The target is the cysteine-rich protein YhjQ from an unclassified Variovorax, or possibly one domain of it.

Target sequence: MQDAIKACLDCHSMCLRMAMGYCLERGGRHVEQKHLRLMLNCAELCQTSANFMLSDSPLHGRVCLICAEACEACAKSCEQVGDMRECVEECQRCAKSCRTMT

Starting design: DDEDEDDDERTRRVSQVADGVAELVIRQFPRYASLFPARVLELAAGLESEAKRERIARRFLRRYERLAAQ

In silico complex, binder last:
């Protein structure tokens, strides 16, 4: 469980920082609404998933499943827009960790 | 981007961010909305023309205030 909590907090930080900084600086495809929405969905769900695990919620498994799906969609979007390898890897790692908690 | 990008191209990029993105973040992601103005103003400050910097910043802030009031 603690490994999944750390993965979610790290992924939250990565997605939010990249969406509000790097993506805005690059413009173009990096700021397409479809892409930014997935980045911010992932950031919110990662933080929420970590909070459910930290509070020992009986719903944490279901929240982690949704979080894993959001991370996978975000990683795919990052691959498609390009030049986001660190973010792709972080989202994939987080999704894998979250699926161990379902 | 690169030092070869002219100020008009940078202005279009910053305008794209200011106009096309603000509505998404402010309306759908209120948790992060307050972070956005600082980033847009930082990008506008990188433009060489003071007139372009002021125009983009002023237009963005009016839009931000209008959307945030809804």
């Amino acid at each position: 469980m603690q490994d999944a909590i750390k993965a979610c907090l790290d992924c939250h930080s990565m997605c939010l920082r990249m969406a509000m900084g790097y993506c805005l600086e690059r413009g173009g495809r990096h700021v397409e609404q479809k892409h930014l929405r997935l980045m911010l969905n992932c950031a919110e769900l990662c933080q929420t998933s970590a909070n459910f695990m930290l509070s020992d919620s009986p719903l944490h498994g279901r929240v982690c499943l949704i979080c894993a799906e959001a991370c996978e969609a975000c990683a795919k979007s990052c691959e498609q827009v390009g030049d986001m390898r660190e973010c792709v890897e972080e989202c994939q790692r987080c999704a894998k960790s979250c699926r161990t908690m379902t | 981007d690169d030092e070869d990008e002219d100020d008009d191209e940078r202005t279009r990029r910053v305008s794209q961010v200011a106009d096309g993105v603000a509505e998404l973040v402010i309306r759908q992601f209120p948790r992060y909305a307050s972070l956005f103005p600082a980033r847009v103003l930082e990008l506008a400050a990188g433009l060489e023309s003071e007139a372009k910097r002021e125009r983009i910043a002023r237009r963005f802030l009016r839009r931000y205030e209008r959307l945030a009031a809804q």

This 70-residue minibinder lays its first two helices against a mostly helical face of the target. In helix 1, binder Val17 rests on target Leu24 and Val31, and binder Leu24 on target Gln33, Leu36 and Arg37. Binder Phe29, in the following loop, and Tyr32, in helix 2, gather around target Leu40 and Glu44. Farther along, binder Phe36 and Arg39 cover target Met20 and Leu24. Every structure and binding outcome here comes from prediction, not experiment.

## Step 1: R31E and F36M

With these helix 2 swaps, the variant scores far below the start. Binder Arg31 only grazed target Glu44, but Glu31 presses a like charge against it. Binder Met36 keeps just a trace of the ring's packing on target Met20 and none on Leu24. Repulsion and lost packing may both contribute.

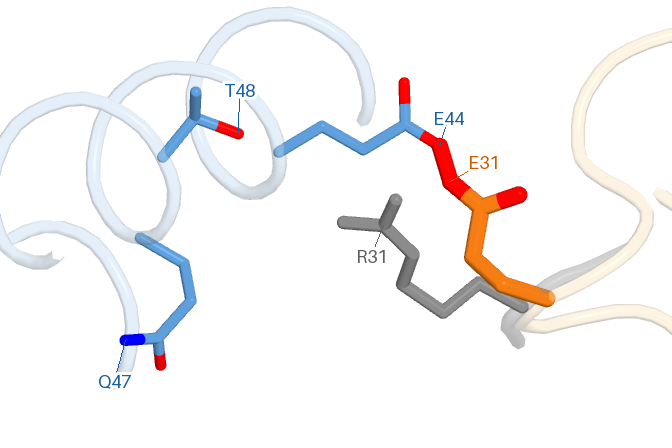
R31E near target Glu44, Gln47 and Thr48, with the old side chain gray, the new one orange and target residues blue. These views use one predicted model apiece and draw its polar contacts as dashes; the description keeps to bonds found in a majority of the models.

## Step 2: R13S and F29M

The pair scores far below the start, and no reliable pose emerges. Binder Arg13, in helix 1, had hydrogen-bonded to the backbone of target Glu25, while Phe29 lay across target Arg37, Leu40, Asn41 and Glu44. Serine lacks arginine's reach, and flexible methionine may replace a flat ring poorly.

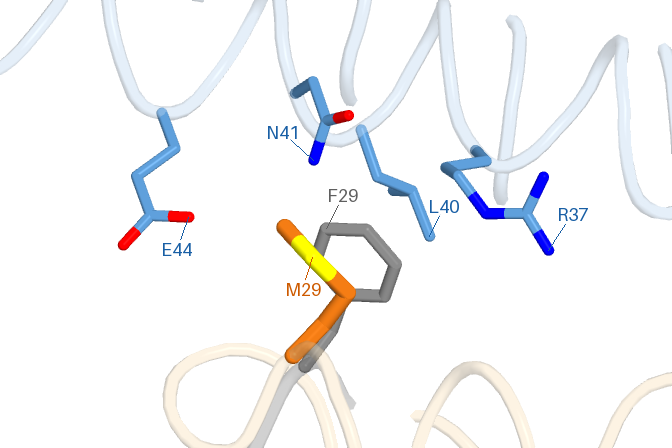
F29M beside target Arg37, Leu40, Asn41 and Glu44.

## Step 3: L24N and R31Y

This variant falls far below the start and cannot be placed with confidence. Small, polar asparagine probably cannot reproduce binder Leu24's packing on target Gln33, Leu36 and Arg37. Tyrosine also removes a positive charge near target Glu44.

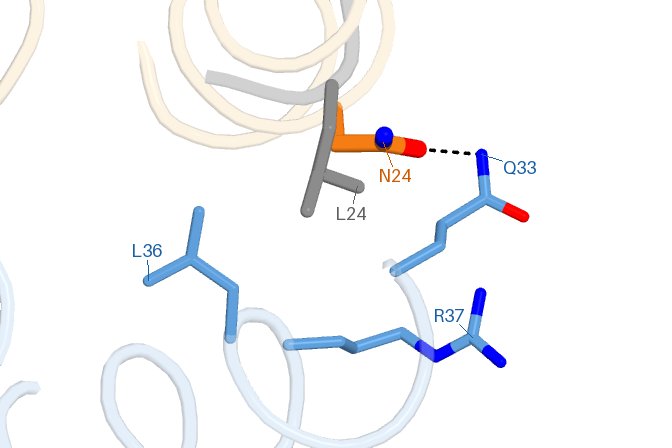
L24N with target Gln33, Leu36 and Arg37.

## Step 4: V17D and F29Q

These swaps score far below the start, leaving the binding mode uncertain. Both make a hydrophobic binder contact polar. Aspartate would be costly to bury against target Leu24 and Val31, and glutamine lacks the ring that covered target Leu40 and its neighbors.

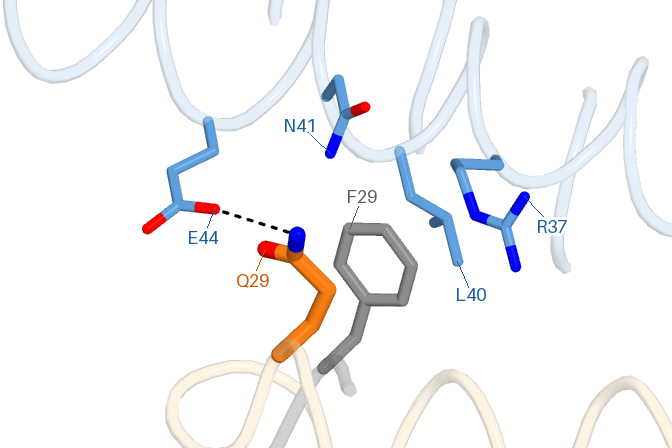
F29Q near target Arg37, Leu40, Asn41 and Glu44.

## Step 5: V21Y and R39S

The result scores far below the start, with no dependable pose. Binder Val21, in helix 1, only brushed target Leu24, and tyrosine may not fit there. Serine removes the long stem that binder Arg39 laid on target Met20 and Leu24.

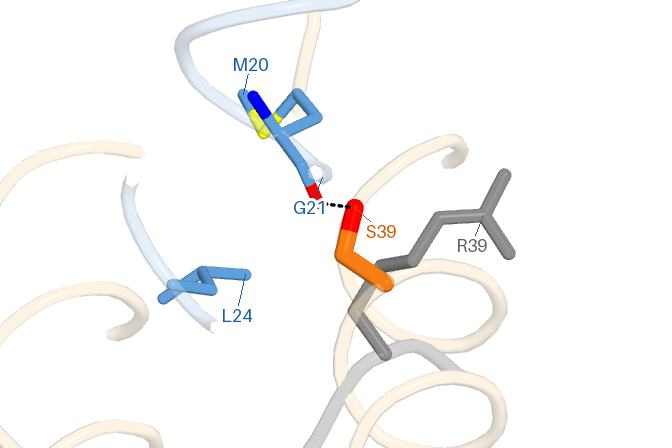
R39S beside target Met20, Gly21 and Leu24.

## Step 6: R27Q and E65R

This variant scores above the start and becomes the working design. The positions, in helices 1 and 3, make no lasting target contact before or after, so any effect is presumably indirect. Elsewhere, binder Val21 gains packing on target Leu24 and binder Val25 on target Leu40, which binder Tyr32 leaves. Binder Glu23 hydrogen-bonds to target Gln33.

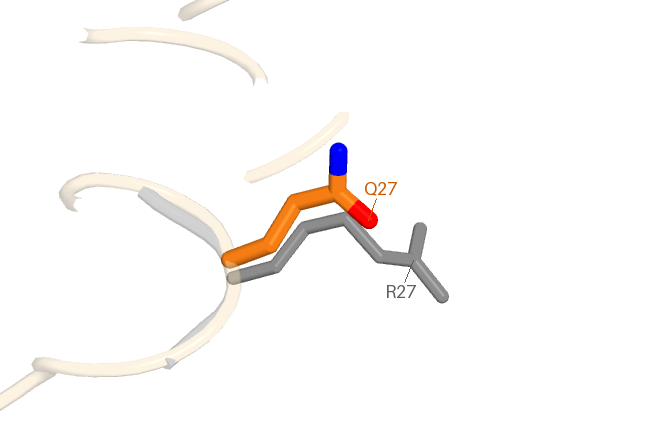
R27Q, with no target residue close enough to draw.

## Step 7: R13I and P37K

Together these score above the working design, and both are kept. Binder Ile13 trades arginine's hydrogen bond to the backbone of target Glu25 for packing on target Arg26. Position 37 stays clear of the target, though replacing proline may steady helix 2. Binder Val21 shifts onto target Leu36, and binder Val25 onto target Met20. Neither swap can be credited alone.

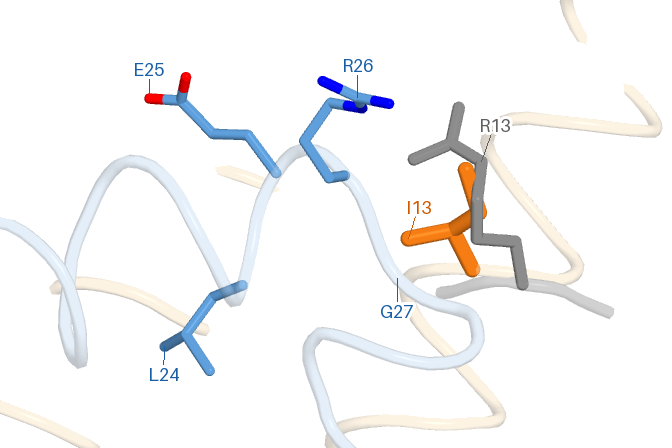
R13I among target Leu24, Glu25, Arg26 and Gly27.

## Step 8: G20L and L61A

The variant scores far below the working design. Binder Gly20, in helix 1, made a backbone hydrogen bond to target Gln33. Leucine instead packs on target Val31, Gln33 and Leu36, while binder Val21 and Val25 lose their contacts. The added bulk may wedge the surfaces apart, and Ala61, away from the target in helix 3, may weaken the binder's fold.

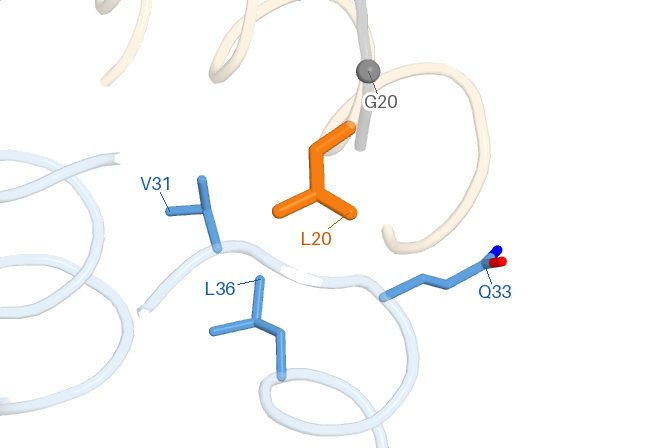
G20L against target Val31, Gln33 and Leu36.

## Step 9: Q16M and V25A

These helix 1 swaps land far below the working design. Binder Gln16 hydrogen-bonded to the backbone of target Gly28 and packed on Val31. Methionine cannot donate that bond and scarcely reaches the valine. Binder Ala25, shorter than its predecessor, loses target Met20.

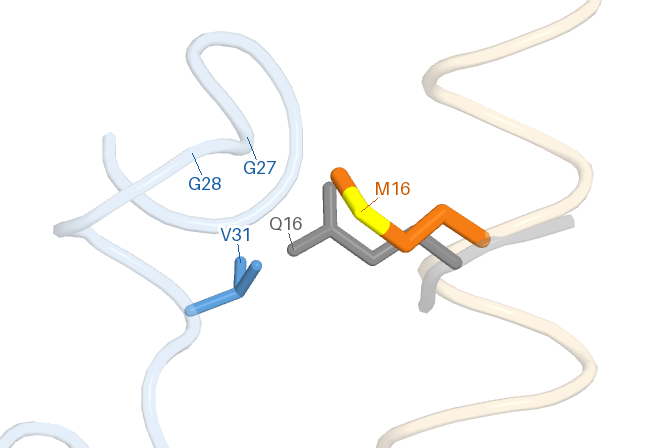
Q16M near target Gly27, Gly28 and Val31.

## Step 10: Q28P and Y32F

This pair scores far below the working design. Binder Phe32 retains tyrosine's packing on target Leu16, Leu40, Ala43 and Glu44, and binder Pro28 gives up only a glancing contact with target Arg37. Those contacts explain little. Proline may distort the end of helix 1, or the tyrosine hydroxyl may matter.

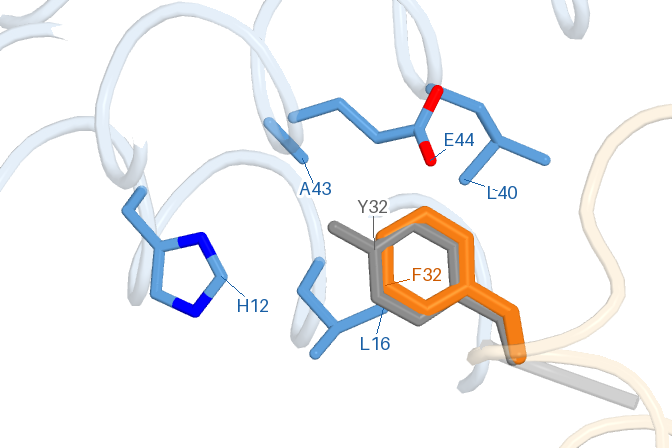
Y32F among target His12, Leu16, Leu40, Ala43 and Glu44.

## Step 11: Q28S and A57R

The variant scores about level with the working design and is not carried forward. Binder Ser28 loses the faint contact with target Arg37, and position 57, in helix 3, stays off the interface. That faint contact therefore seems dispensable.

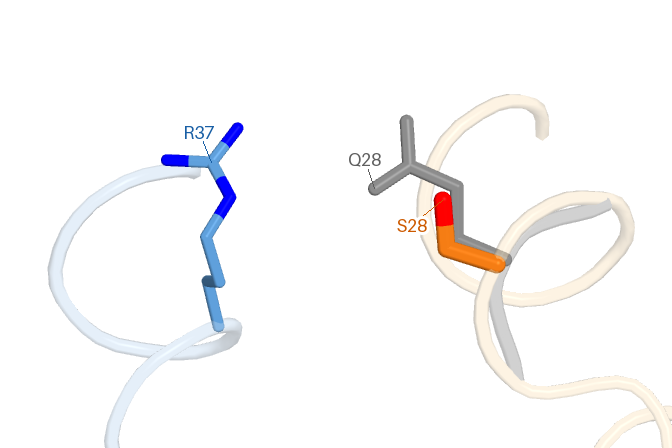
Q28S beside target Arg37.

## Step 12: A22P and I26V

These helix 1 swaps score above the working design, and both are adopted. Neither position holds a steady target contact before or after. Binder Leu24 regains target Leu36, while binder Gly20 loses its hydrogen bond to target Gln33. The helix may settle differently, but the contacts give no clear explanation.

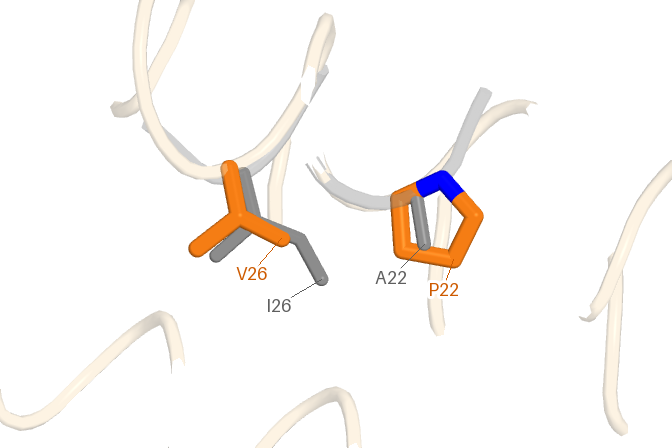
A22P and I26V, with no target residue near enough to show.

## Step 13: V17S and L43P

The variant drops far below the working design and has no convincing pose. Binder Val17 and Leu43 both packed on target Leu24. Serine offers little hydrophobic surface, and proline may additionally disrupt helix 2.

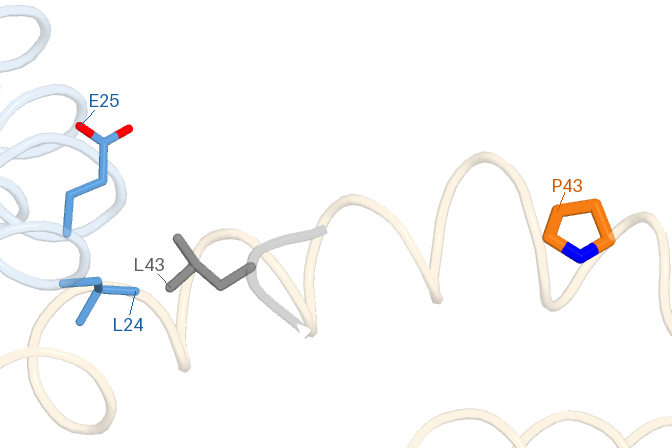
L43P, laid onto the earlier design's pose, beside target Leu24 and Glu25.

## Step 14: F36V and R39S

This combination scores below the working design. Binder Val36 still touches target Met20 but falls short of Leu24. Binder Ser39 keeps a hydrogen bond to the backbone of target Met20, yet loses arginine's packing there and its salt bridge with target Glu25. Reach seems useful along this part of helix 2.

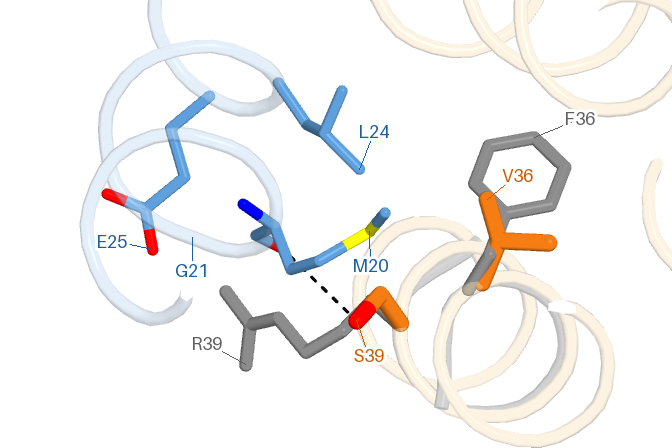
R39S and F36V near target Met20, Gly21, Leu24 and Glu25.

## Step 15: Q16E and F29V

The swaps score below the working design. Binder Glu16 retains a hydrogen bond to the backbone of target Gly28 but leaves Val31. Binder Val29 touches only target Leu40, suggesting that a small hydrophobic group cannot replace a ring that also spans Arg37, Asn41 and Glu44.

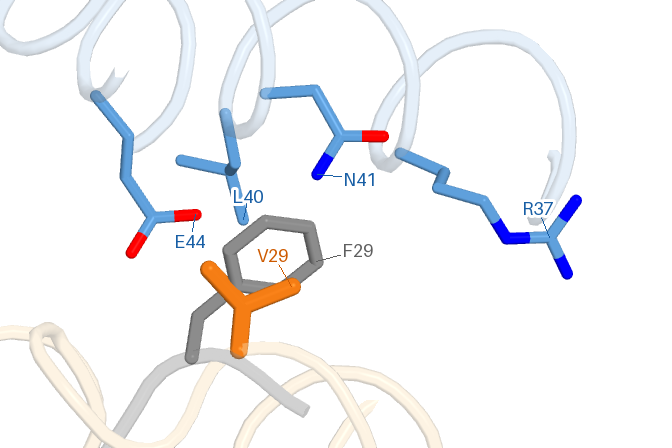
F29V with target Arg37, Leu40, Asn41 and Glu44.

## Step 16: F29Q and L43Q

With two new glutamines, the binder scores far below the working design. Its Gln29 hydrogen-bonds to target Glu44 and its Gln43 to the backbone of target Leu24. However, packing narrows at both positions, and binder Tyr32 slips off target Ala43 and Glu44. The new bonds apparently do not repay the lost surface.

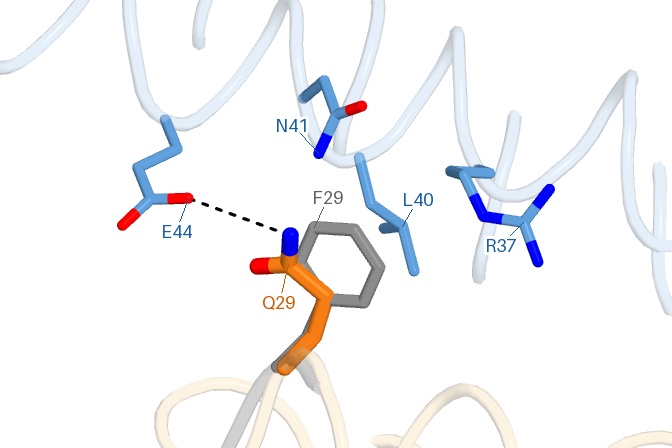
F29Q facing target Arg37, Leu40, Asn41 and Glu44.

## Step 17: I13D and F36V

This variant scores far below the working design. Binder Asp13 loses isoleucine's packing on target Arg26, despite its complementary charge, and binder Gln16 loses hold of target Gly28 and Val31. Binder Val36 again misses target Leu24, so both helices give up contact.

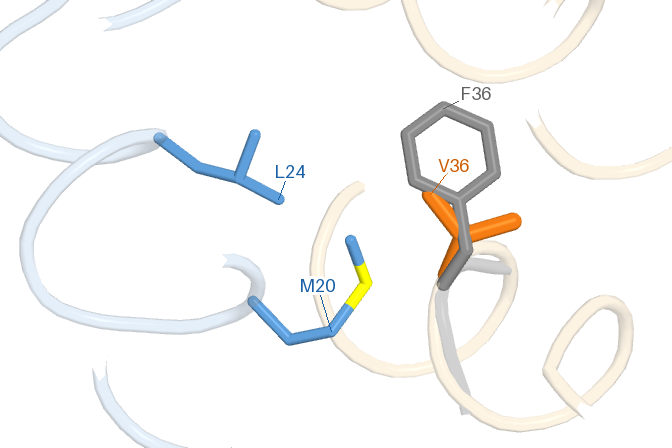
F36V beside target Met20 and Leu24.

## Step 18: L24E and V25M

The pair ends up far below the working design. Binder Glu24 forms a salt bridge with target Arg37 and a hydrogen bond to Gln33, but abandons target Leu36. Binder Met25 packs more fully than valine on target Met20 and Leu40, while binder Arg31 loses its salt bridge with target Glu44. Partly burying a charge may cost more than it returns, or methionine may crowd the interface.

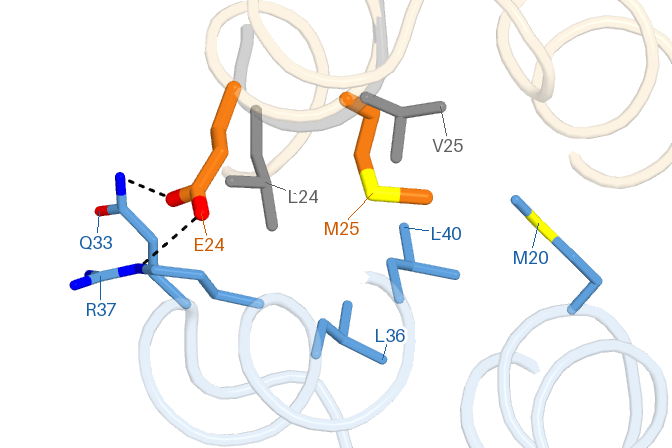
L24E and V25M among target Met20, Gln33, Leu36, Arg37 and Leu40.

## Step 19: R31Y and F36I

These swaps score far below the working design. Binder Tyr31 makes no steady target contact, forfeiting arginine's packing and salt bridge with target Glu44. Binder Ile36, like valine, reaches target Met20 but not Leu24.

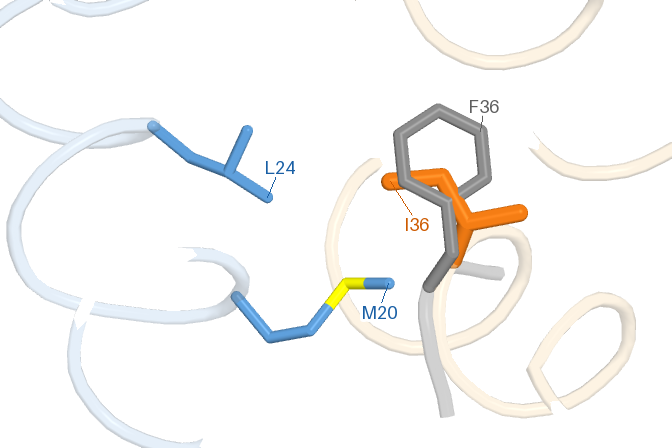
F36I near target Met20 and Leu24.

## What the target wants

The best design is the one from step 12, carrying R13I, A22P, I26V, R27Q, P37K and E65R. It scores far above the start, with a confidently predicted interface.

Final design: DDEDEDDDERTRIVSQVADGVPELVVQQFPRYASLFKARVLELAAGLESEAKRERIARRFLRRYRRLAAQ

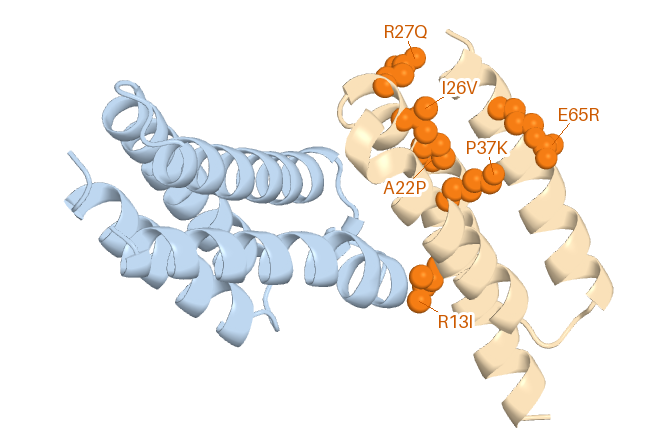
The final complex, with the target pale blue, the binder pale orange and side chains that differ from the start as orange spheres.

Because the swaps come in pairs, preferences at single positions are inferences. The predictions favor broad hydrophobic coverage, with binder Val17, Phe36 and Leu43 around target Leu24, and binder Val21 and Leu24 on target Leu36. Aromatic rings at binder positions 29 and 32 suit the surface around target Leu40 and Glu44. Binder Leu35 covers target Leu16 and Met20, and binder Ile13 rests on target Arg26.

The favored polar contacts also pack: binder Gln16 bonds to the backbone of target Gly28, and binder Arg31 and Arg39 pair with target Glu44 and Glu25, respectively. The predictions argue against giving up the rings at binder positions 29 and 36, adding bulk at 20, placing an acid at 31, or trading hydrophobic packing at 17, 24 and 43 for polar groups. Positions off the interface are worth exploring, since they hold most of the swaps that accompany better predicted binding.